# Reading a nanobody interface on undecaprenyl-diphosphate synthase

## The starting design

The starting design is a 126-residue nanobody that meets its target, bacterial ditrans,polycis-undecaprenyl-diphosphate synthase, mainly through CDR2 and CDR3. All structures and effects on binding here come from computation, with nothing tested at the bench.

Target: MSDFLVVPHHIAIVMDGNGRWATRRFLPRLAGHKQGVDSLRRCARACVQRGVSVLTVFAFSSENWNRPADEVSGLMELLAMALAREVPQLKKDGVRLYFVGERTGLSPKVREGLAKAEEATAENTRLVLNVCFNYGGRWDIAQAAASLSARGEAITESSLHGAMGMAHVPDPDLVIRTGGEMRISNFLLWQAAYSEFFFSDRLWPDFDESALDEAIAAFGGRERRFGKTSEQILSAHPHPMPG

Starting nanobody: QVQLVESGGGLVQAGGSLRLSCAASGNISKIDSMGWYRQTPGSQRELVATIRYLLGRFAGNTNYVDSVKGRFTISGDNAKNTVYLQMSSLKPEDTAVYYCNLLLYGSGPRHRKNYWGQGTQVTVSS

Predicted structure:
């Protein structure tokens, strides 16, 4: 009997390409962001159906540091409000929302909206959806260390891991980036240490179930090539879709 | 170290019921899932049911092999780190050794480890 996992437990996604999607269609950029939120809802449902337990998404990358801080904050607020409209359907689908990032820079209205969304979905168990708002991997490491220091706690790999923004879930098995770029862009710098990566040329609004299946198949196919005997493969069952 | 303690097997007439339990202890803070597999002599061990661990409890997705759907139910008791397999409407073809499985999430996707109980015999007579 061997170790096996065909379906990732935790998928993390850098969602890139909303702006380009709108520009190619001669639409306002807001239309691209709205379509991207709809794609997130569909992707979360697809994850539930495939037996993925954790989905983590990153709406902004380190490439946004070239923009004024007010513009980035405004985009985060628009995205948060758009996601809030999806909460009833996400709740129905069994999705638990968890927001990760620096909240003190967000308006009180946005902070309250995020808290209400978390509360409304807190009893759901089919999927944890982590939404990274106002997040950076370097920030996460720094805040974790500062938190431990303020509490007078020793800083070790274990304690730092427990103080990170994602401590409530295991590290991602698979990190996907859409939009054609092949880099991590200050996403989960600590948590992705052992993750496998999949880079998609699809823009985020075009990232559908077929694209998700391609990424999952690549993850599972690598396992088949590097260690399983015929007996292990025949006796192994992937974690299933919900009935 | 990890320990799995199984109980609940035995002899039962067709149509009857049994409840298997499996308590996990030791270094088990990184659980992916628990489940039940079964094996007959000369055959490969096959899945019966699994339940995913999420946010400190056995409340995630469940899976069943088609031959037991509607008859078997997997559930968990988070306070005891224990999973149960409630078996109803048992048939002679359910006769097998049932093994508890614990899958722990390691340092990455290729470092997960399976742990197995010693197995408990379930015998369903005609």
């Amino acid at each position: 009997m061997s170790d096996f996992l065909v379906v990732p437990h935790h998928i993390a996604i850098v969602m890139d390409g909303n702006g380009r999607w709108a520009t190619r269609r001669f639409l306002p950029r807001l239309a691209g962001h709205k379509q991207g939120v709809d794609s997130l809802r569909r992707c979360a449902r697809a994850c539930v159906q495939r037996g993925v337990s954790v989905l983590t998404v990153f709406a902004f990358s380190s490439e946004n540091w070239n923009r004024p801080a007010d513009e980035v904050s405004g985009l985060m607020e628009l995205l948060a409000m758009a996601l809030a409209r999806e909460v009833p359907q996400l709740k129905k689908d069994g999705v638990r929302l968890y927001f990760v990032g620096e909240r003190t820079g967000l308006s009180p209205k946005v902070r309250e909206g995020l808290a209400k969304a978390e509360e409304a979905t807190a009893e759901n168990t089919r999927l944890v959806l982590n939404v990274c708002f106002n997040y950076g991997g370097r920030w996460d490491i720094a805040q974790a260390a500062a938190s431990l220091s303020a509490r007078g706690e020793a800083i070790t790999e274990s304690s730092l891991h427990g103080a990170m923004g994602m401590a409530h879930v295991p590290d991602p098995d698979l990190v996907i980036r859409t939009g054609g770029e092949m880099r991590i862009s200050n996403f989960l710098l600590w948590q992705a240490a052992y993750s496998e990566f999949f880079f998609s040329d699809r823009l985020w609004p075009d990232f559908d179930e077929s694209a998700l299946d391609e990424a999952i198949a690549a993850f599972g196919g690598r396992e088949r090539r590097f260690g399983k005997t015929s007996e292990q493969i025949l006796s192994a069952h992937p974690h299933p879709m919900p009935g | 170290q990890v320990q799995l303690v199984e109980s609940g097997g035995g002899l039962v007439q067709a149509g009857g019921s049994l409840r298997l339990s499996c308590a996990a202890s030791g270094n088990i803070s990184k659980i992916d899932s628990m489940g039940w597999y079964r094996q007959t002599p000369g055959s490969q061990r096959e899945l019966v049911a699994t339940i995913r661990y999420l946010l400190g409890r056995f409340a995630g997705n469940t899976n069943y092999v088609d031959s037991v759907k509607g008859r078997f139910t997997i559930s968990g008791d988070n306070a005891k780190n224990t999973v149960y397999l409630q078996m109803s409407s048992l048939k002679p073809e359910d006769t097998a050794v049932y093994y508890c499985n614990l899958l722990l999430y390691g340092s990455g996707p290729r470092h997960r480890k399976n742990y197995w109980g010693q197995g408990t015999q379930v015998t369903v007579s005609s």

Numbering is sequential along each chain, not an antibody scheme. In CDR2, Arg52 hydrogen-bonds to target Gly51 and Ser53, while Leu54 and Leu55 rest on target Val128. CDR3 reaches target Pro170, Asp173, Glu196 and Phe219. Each step makes substitutions in the parent sequence, the best nanobody so far, and is compared with it.

## Around target His9 and Val128

What does Arg52→Leu/Leu103→His do? The pair is predicted to destabilize the complex greatly. No reliable pose emerges. Leucine cannot supply the hydrogen bonds of Arg52, a plausible cause, though CDR3's Leu103, which only grazed target His239, changes too.

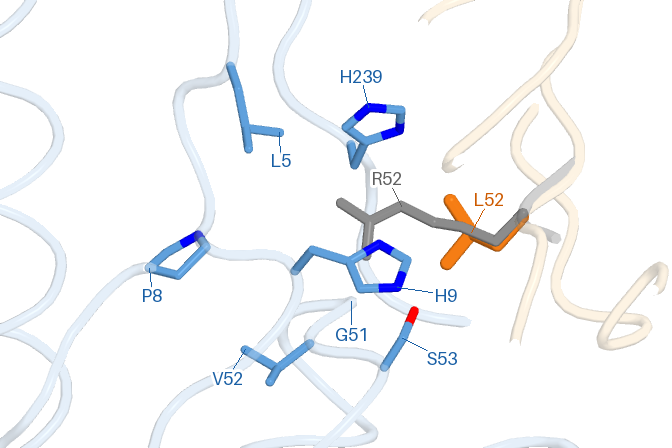
Arg52→Leu, overlaid on the parent pose near target His9, Gly51 and Ser53, with the old side chain gray, the new one orange and target residues blue. Here and below, any dashes link polar atoms that lie close in one sampled model; the description keeps to bonds found in a majority of the models.

How does Asp32→Asn/Leu55→Ile fare? It is predicted to bind far worse, and its placement is uncertain. In the parent, CDR1's Asp32 touches target His9, and Leu55 lies against target Arg96, Val128 and His168. Either the lost charge or isoleucine's branch near the backbone could be responsible.

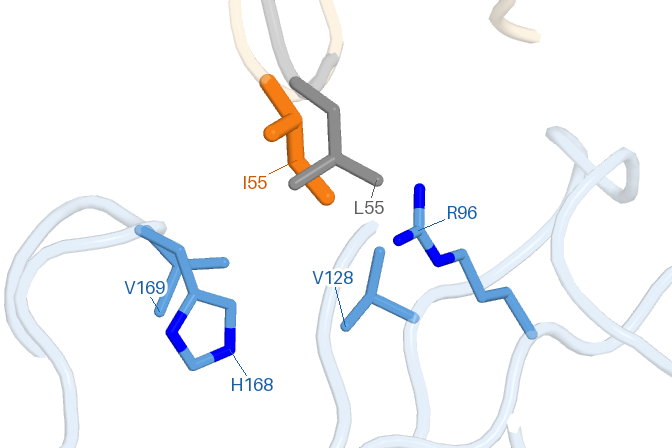
Leu55→Ile, overlaid on the parent pose near target Arg96, Val128 and His168.

What follows from Tyr105→Phe in CDR3? Affinity is expected to be greatly enhanced. Tyrosine contacted target Pro170; phenylalanine also reaches target His9, and in the shifted pose Arg52 gains a hydrogen bond to the target's Pro8 backbone. Without its hydroxyl, the ring may settle more easily between histidine and proline. This variant becomes the parent sequence.

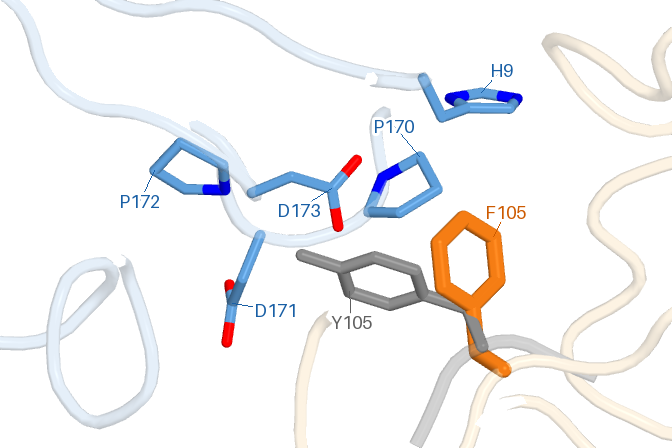
Tyr105→Phe beside target His9 and Pro170.

Does Leu103→Ile matter? Predicted binding is essentially unchanged, and the parent stays. Neither side chain keeps steady contact with the target. The binder shifts, losing Asp32's contact with target His9 and Arg52's bond to target Pro8, so those may be individually dispensable.

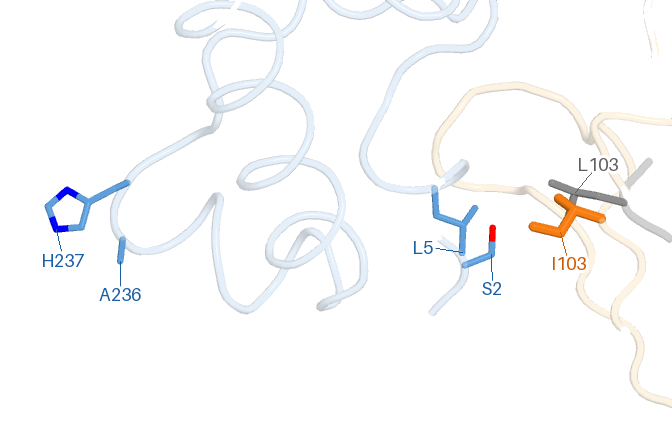
Leu103→Ile with target Ser2, Leu5, Ala236 and His237.

What about Leu54→Ile/Gly108→Tyr? Together they are expected to reduce affinity. Ile54 keeps target Val128 but leaves target Ser53. In CDR3, Tyr108 leans on target Tyr194, which glycine only brushed, while its neighbour Pro109 loses target Asp173 and Glu196. The added ring may displace the loop, though its effect is not isolated.

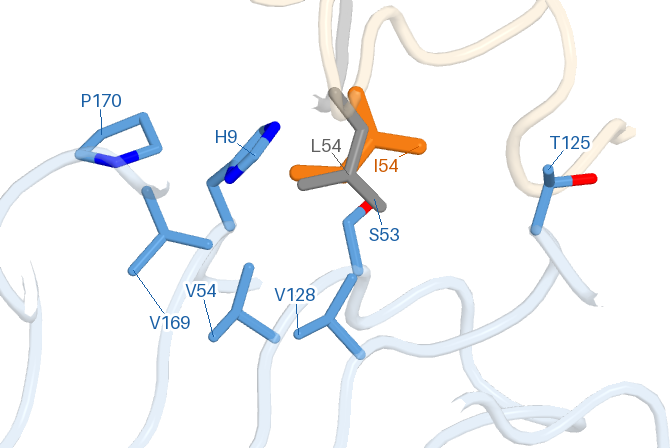
Leu54→Ile near target Ser53, Thr125 and Val128.

How does CDR2 take Arg52→Phe/Arg57→Tyr? Much worse binding is predicted, with no dependable pose. Replacing Arg57 removes a positive charge near target Arg96, which might be expected to help. However, phenylalanine cannot reproduce Arg52's hydrogen bonds to the backbone of target Val7, Pro8 and Gly51.

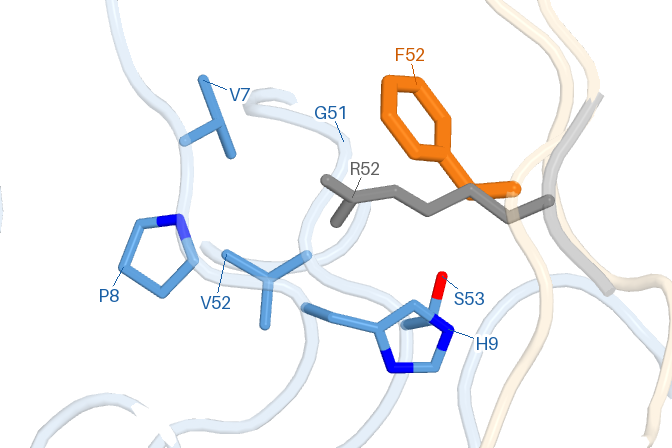
Arg52→Phe, overlaid on the parent pose near target Val7, Pro8, His9 and Gly51.

What is the effect of Arg57→Lys/Phe105→Tyr? The complex is predicted to be destabilized. Lys57 makes no lasting target contact. Tyr105 keeps target Pro170 but loses His9, and Arg52's bond to target Pro8 disappears. This mirrors the earlier single substitution at 105, making the restored hydroxyl the likelier cause.

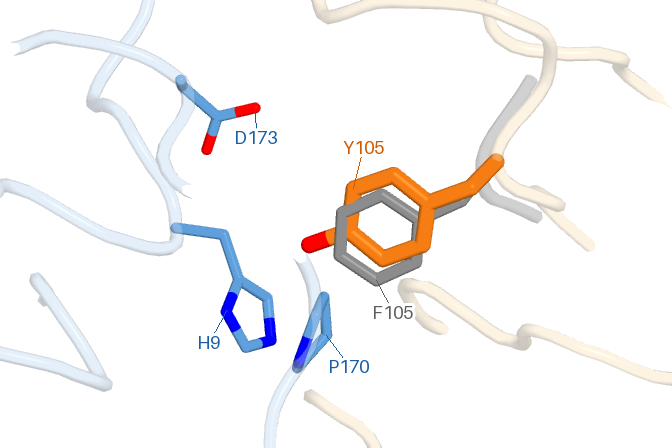
Phe105→Tyr near target His9, Pro170 and Asp173.

## The CDR2 and CDR3 footholds

What happens with Arg52→Lys/Arg110→Lys? A large reduction in affinity is expected. In CDR3, Lys110 preserves the salt bridge to target Glu196 and the hydrogen bond to the target's Phe219 backbone, but loses the bridge to target Glu223. Lys52 only skims target His9 and Ser53, with the backbone bonds gone. Charge alone seems insufficient: arginine's broad guanidinium group can engage several carbonyls at once.

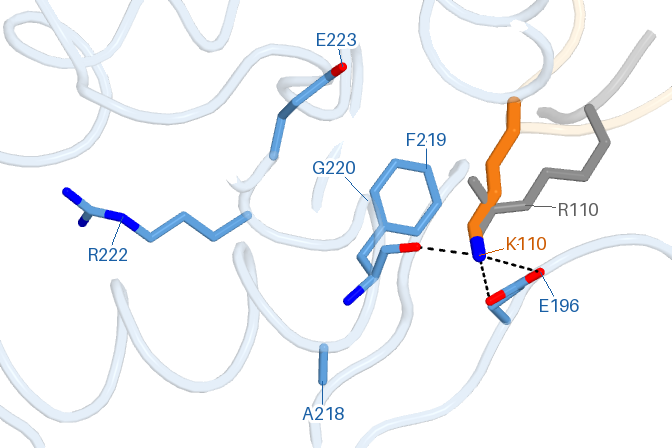
Arg110→Lys near target Glu196, Phe219 and Glu223.

Where does Leu55→Val/Asn114→Gln lead? This variant is predicted to bind far worse. Val55 makes only glancing contact with target Arg96, Val128 and His168, suggesting that it is too short to fill leucine's place. Position 114 in CDR3 is marginal before and after, though its share is not separated.

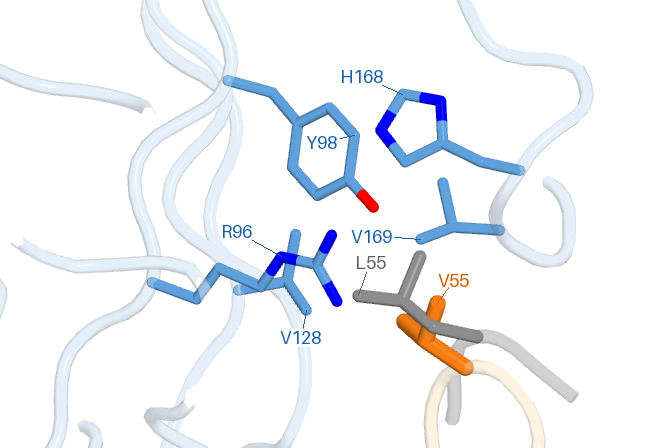
Leu55→Val among target Arg96, Tyr98, Val128 and His168.

What does Arg110→Ala do on its own? It is predicted to destabilize the complex severely. The salt bridges to target Glu196 and Glu223 vanish, as does the bond to the target's Phe219 backbone. Pro109 also leaves target Glu196 and Phe219 for Tyr194, so the arginine probably helps position the loop.

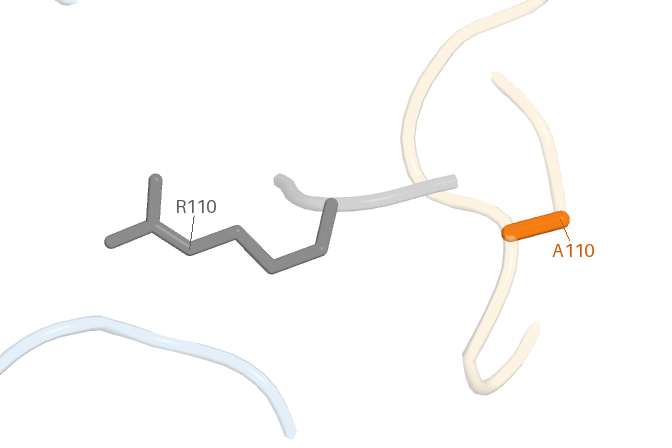
Arg110→Ala, with the old binder overlaid on the new pose and no target residue near enough to draw.

And Arg52→Val/Asn114→Val? Affinity is expected to fall sharply. Val52 cannot hydrogen-bond through its side chain and scarcely reaches target His9 and Ser53. Binder Asp32 and Tyr53 also lose target His9, consistent with Arg52 organizing this patch. Val114 gives up only a faint contact with target Ala236.

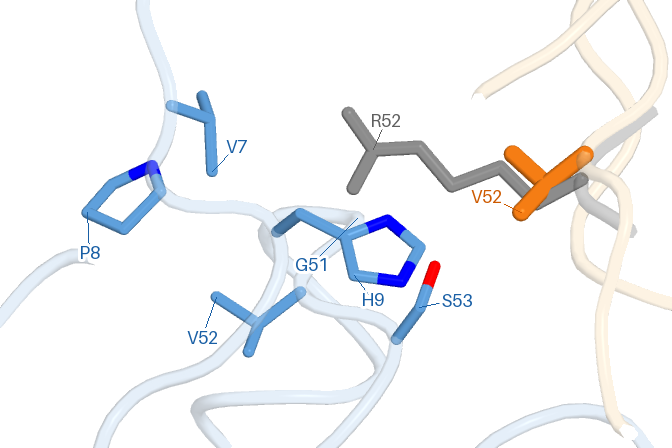
Arg52→Val near target Val7, Pro8, His9 and Gly51.

How does Tyr53→Glu/Leu54→Val in CDR2 fare? It is predicted to bind better. Glu53 retains the hydrogen bond from its backbone to target His9, while Val54 touches target Ser53 and Val128 more lightly than leucine did. Binder Asn61 gains a bond to the target's Arg126 backbone. These contacts do not clearly explain the gain or assign it to either substitution. Both enter the parent sequence.

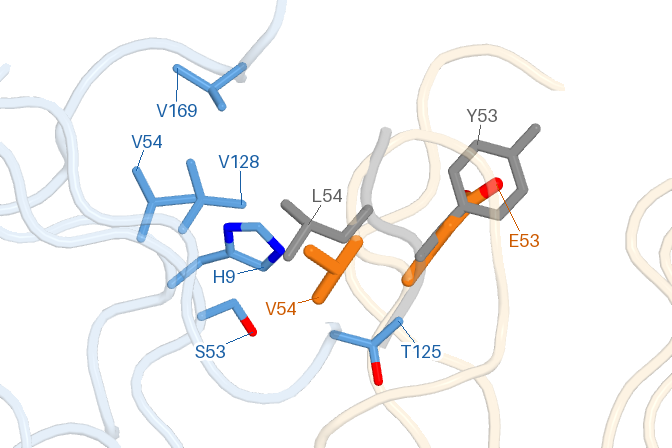
Tyr53→Glu/Leu54→Val near target His9, Ser53, Thr125 and Val128.

## Around target Glu196

What comes of Pro109→Gln/Arg110→Leu? Strong destabilization of the complex is predicted. Pro109 sat against target Asp173, Glu196 and Phe219, and Arg110 paired with Glu196; neither replacement holds any steady contact. Leucine lacks the charge, and glutamine may relax a loop shape that proline enforces.

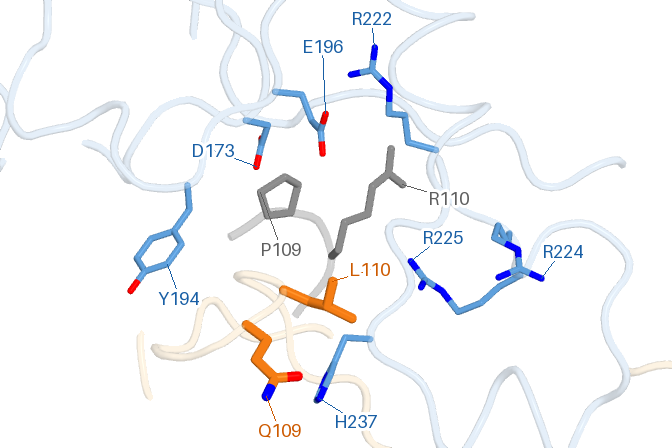
Pro109→Gln/Arg110→Leu near target Asp173, Tyr194 and Glu196.

What about Arg110→Gly alone? It is expected to reduce affinity. The salt bridge to target Glu196 goes, and Pro109 slips off target Asp173 and Phe219. New contacts, Pro109 with target Tyr194 and binder His111 with target Phe226, may soften the loss. The penalty is smaller than alanine's, but the parents differ.

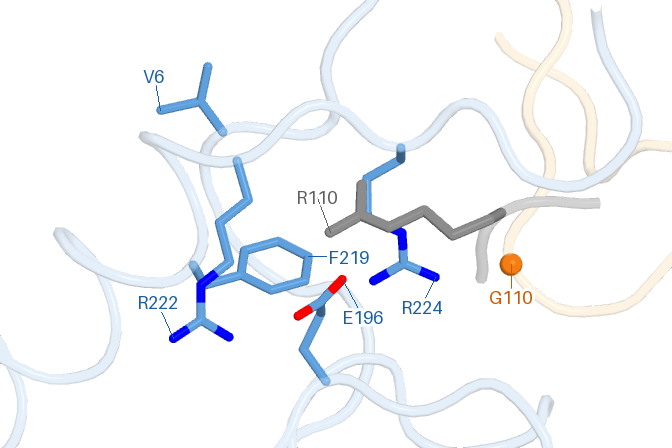
Arg110→Gly near target Glu196, Phe219 and Arg222.

## The rim, target Thr125 and the core

What does Ile31→Phe/Leu103→Ile do? The pair is predicted to stabilize the complex. Neither new side chain steadily touches the target, and Leu103's contact with target Gly243 is lost. In the shifted pose, Glu53 adds hydrogen bonds to target His9 and Ser53, and binder Gly60 bonds backbone to backbone with target Thr125. The benefit therefore looks indirect. Leu103→Ile was neutral in an earlier parent, which hints at CDR1's Phe31 without proving its role. Both are carried forward.

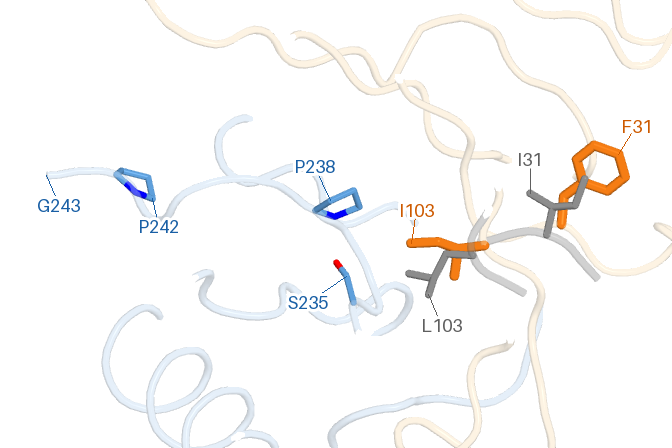
Ile31→Phe/Leu103→Ile with target Ser235, Pro238, Pro242 and Gly243.

How does Arg52→Phe/Pro109→Thr turn out? Binding is predicted to be far worse, and no trustworthy pose is found. The pair removes both Arg52's means of bonding to the target backbone and the proline ring that met target Asp173, Glu196 and Phe219. Either loss could suffice.

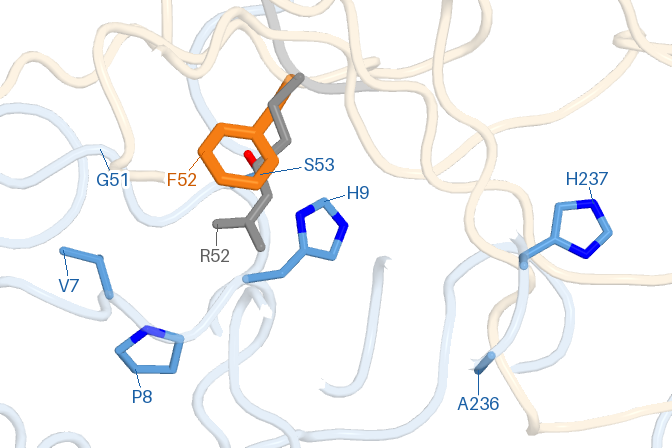
Arg52→Phe near target Val7, Pro8, His9 and Gly51.

What is the result of Ala59→Ile in CDR2? Reduced affinity is expected, so the parent stands. Isoleucine still contacts target Thr125, but Gly60 loses its backbone-to-backbone bond there and Asn61 trades its bond to target Gly51 for one to Arg126. The extra bulk probably holds the backbones apart.

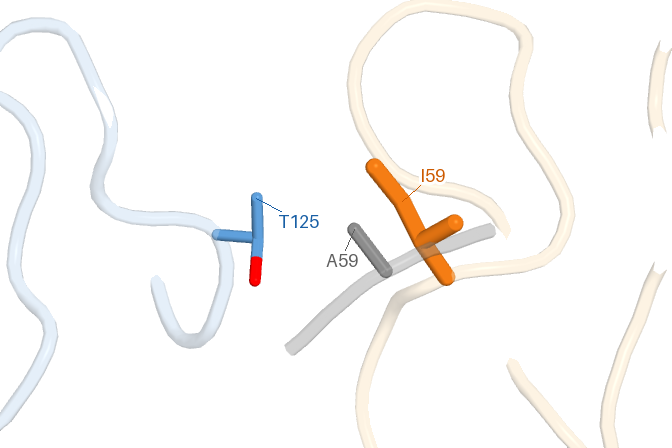
Ala59→Ile beside target Thr125.

## The resulting interface

The best design carries Ile31→Phe/Tyr53→Glu/Leu54→Val/Leu103→Ile/Tyr105→Phe. It is predicted to bind far better than the starting nanobody, with a confidently modelled interface.

Final nanobody: QVQLVESGGGLVQAGGSLRLSCAASGNISKFDSMGWYRQTPGSQRELVATIREVLGRFAGNTNYVDSVKGRFTISGDNAKNTVYLQMSSLKPEDTAVYYCNLILFGSGPRHRKNYWGQGTQVTVSS

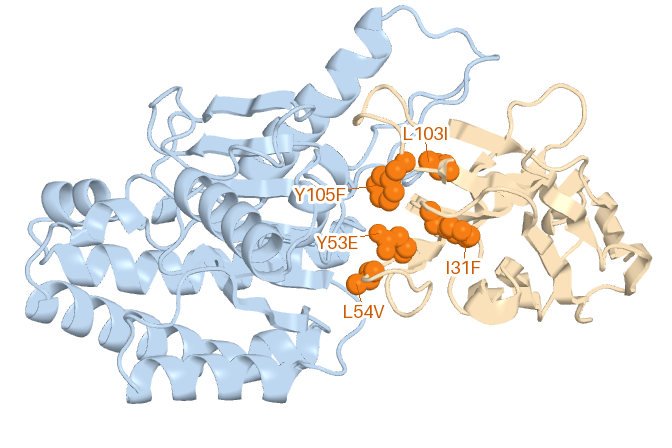
The whole final complex, with the target pale blue, the binder pale orange and side chains that differ from the start as orange spheres.

## What this target wants

The predictions favor two arginine anchors. Binder Arg52 bonds to the backbone of target Val7, Pro8 and Gly51; every variant replacing it, even with lysine, is predicted to bind far worse, although each carries a second substitution. Binder Arg110 pairs with target Glu196 and the Phe219 backbone, and single substitutions support its role directly.

They also favor phenylalanine over tyrosine at binder position 105, against target His9 and Pro170, and a small residue at 59, beside target Thr125. Evidence from paired substitutions supports keeping Leu55 against target Val128 and His168, and Pro109 against target Asp173, Glu196 and Phe219. Glu53 with Val54, and Phe31 with Ile103, are favored as pairs. Binder Arg112's salt bridge to target Asp173 is present at the start and the end but is untested.

The changes to avoid, by these predictions, are stripping either arginine of its hydrogen-bonding group, restoring the hydroxyl at 105, adding bulk at 59 and, less certainly, placing a β-branched residue at 55.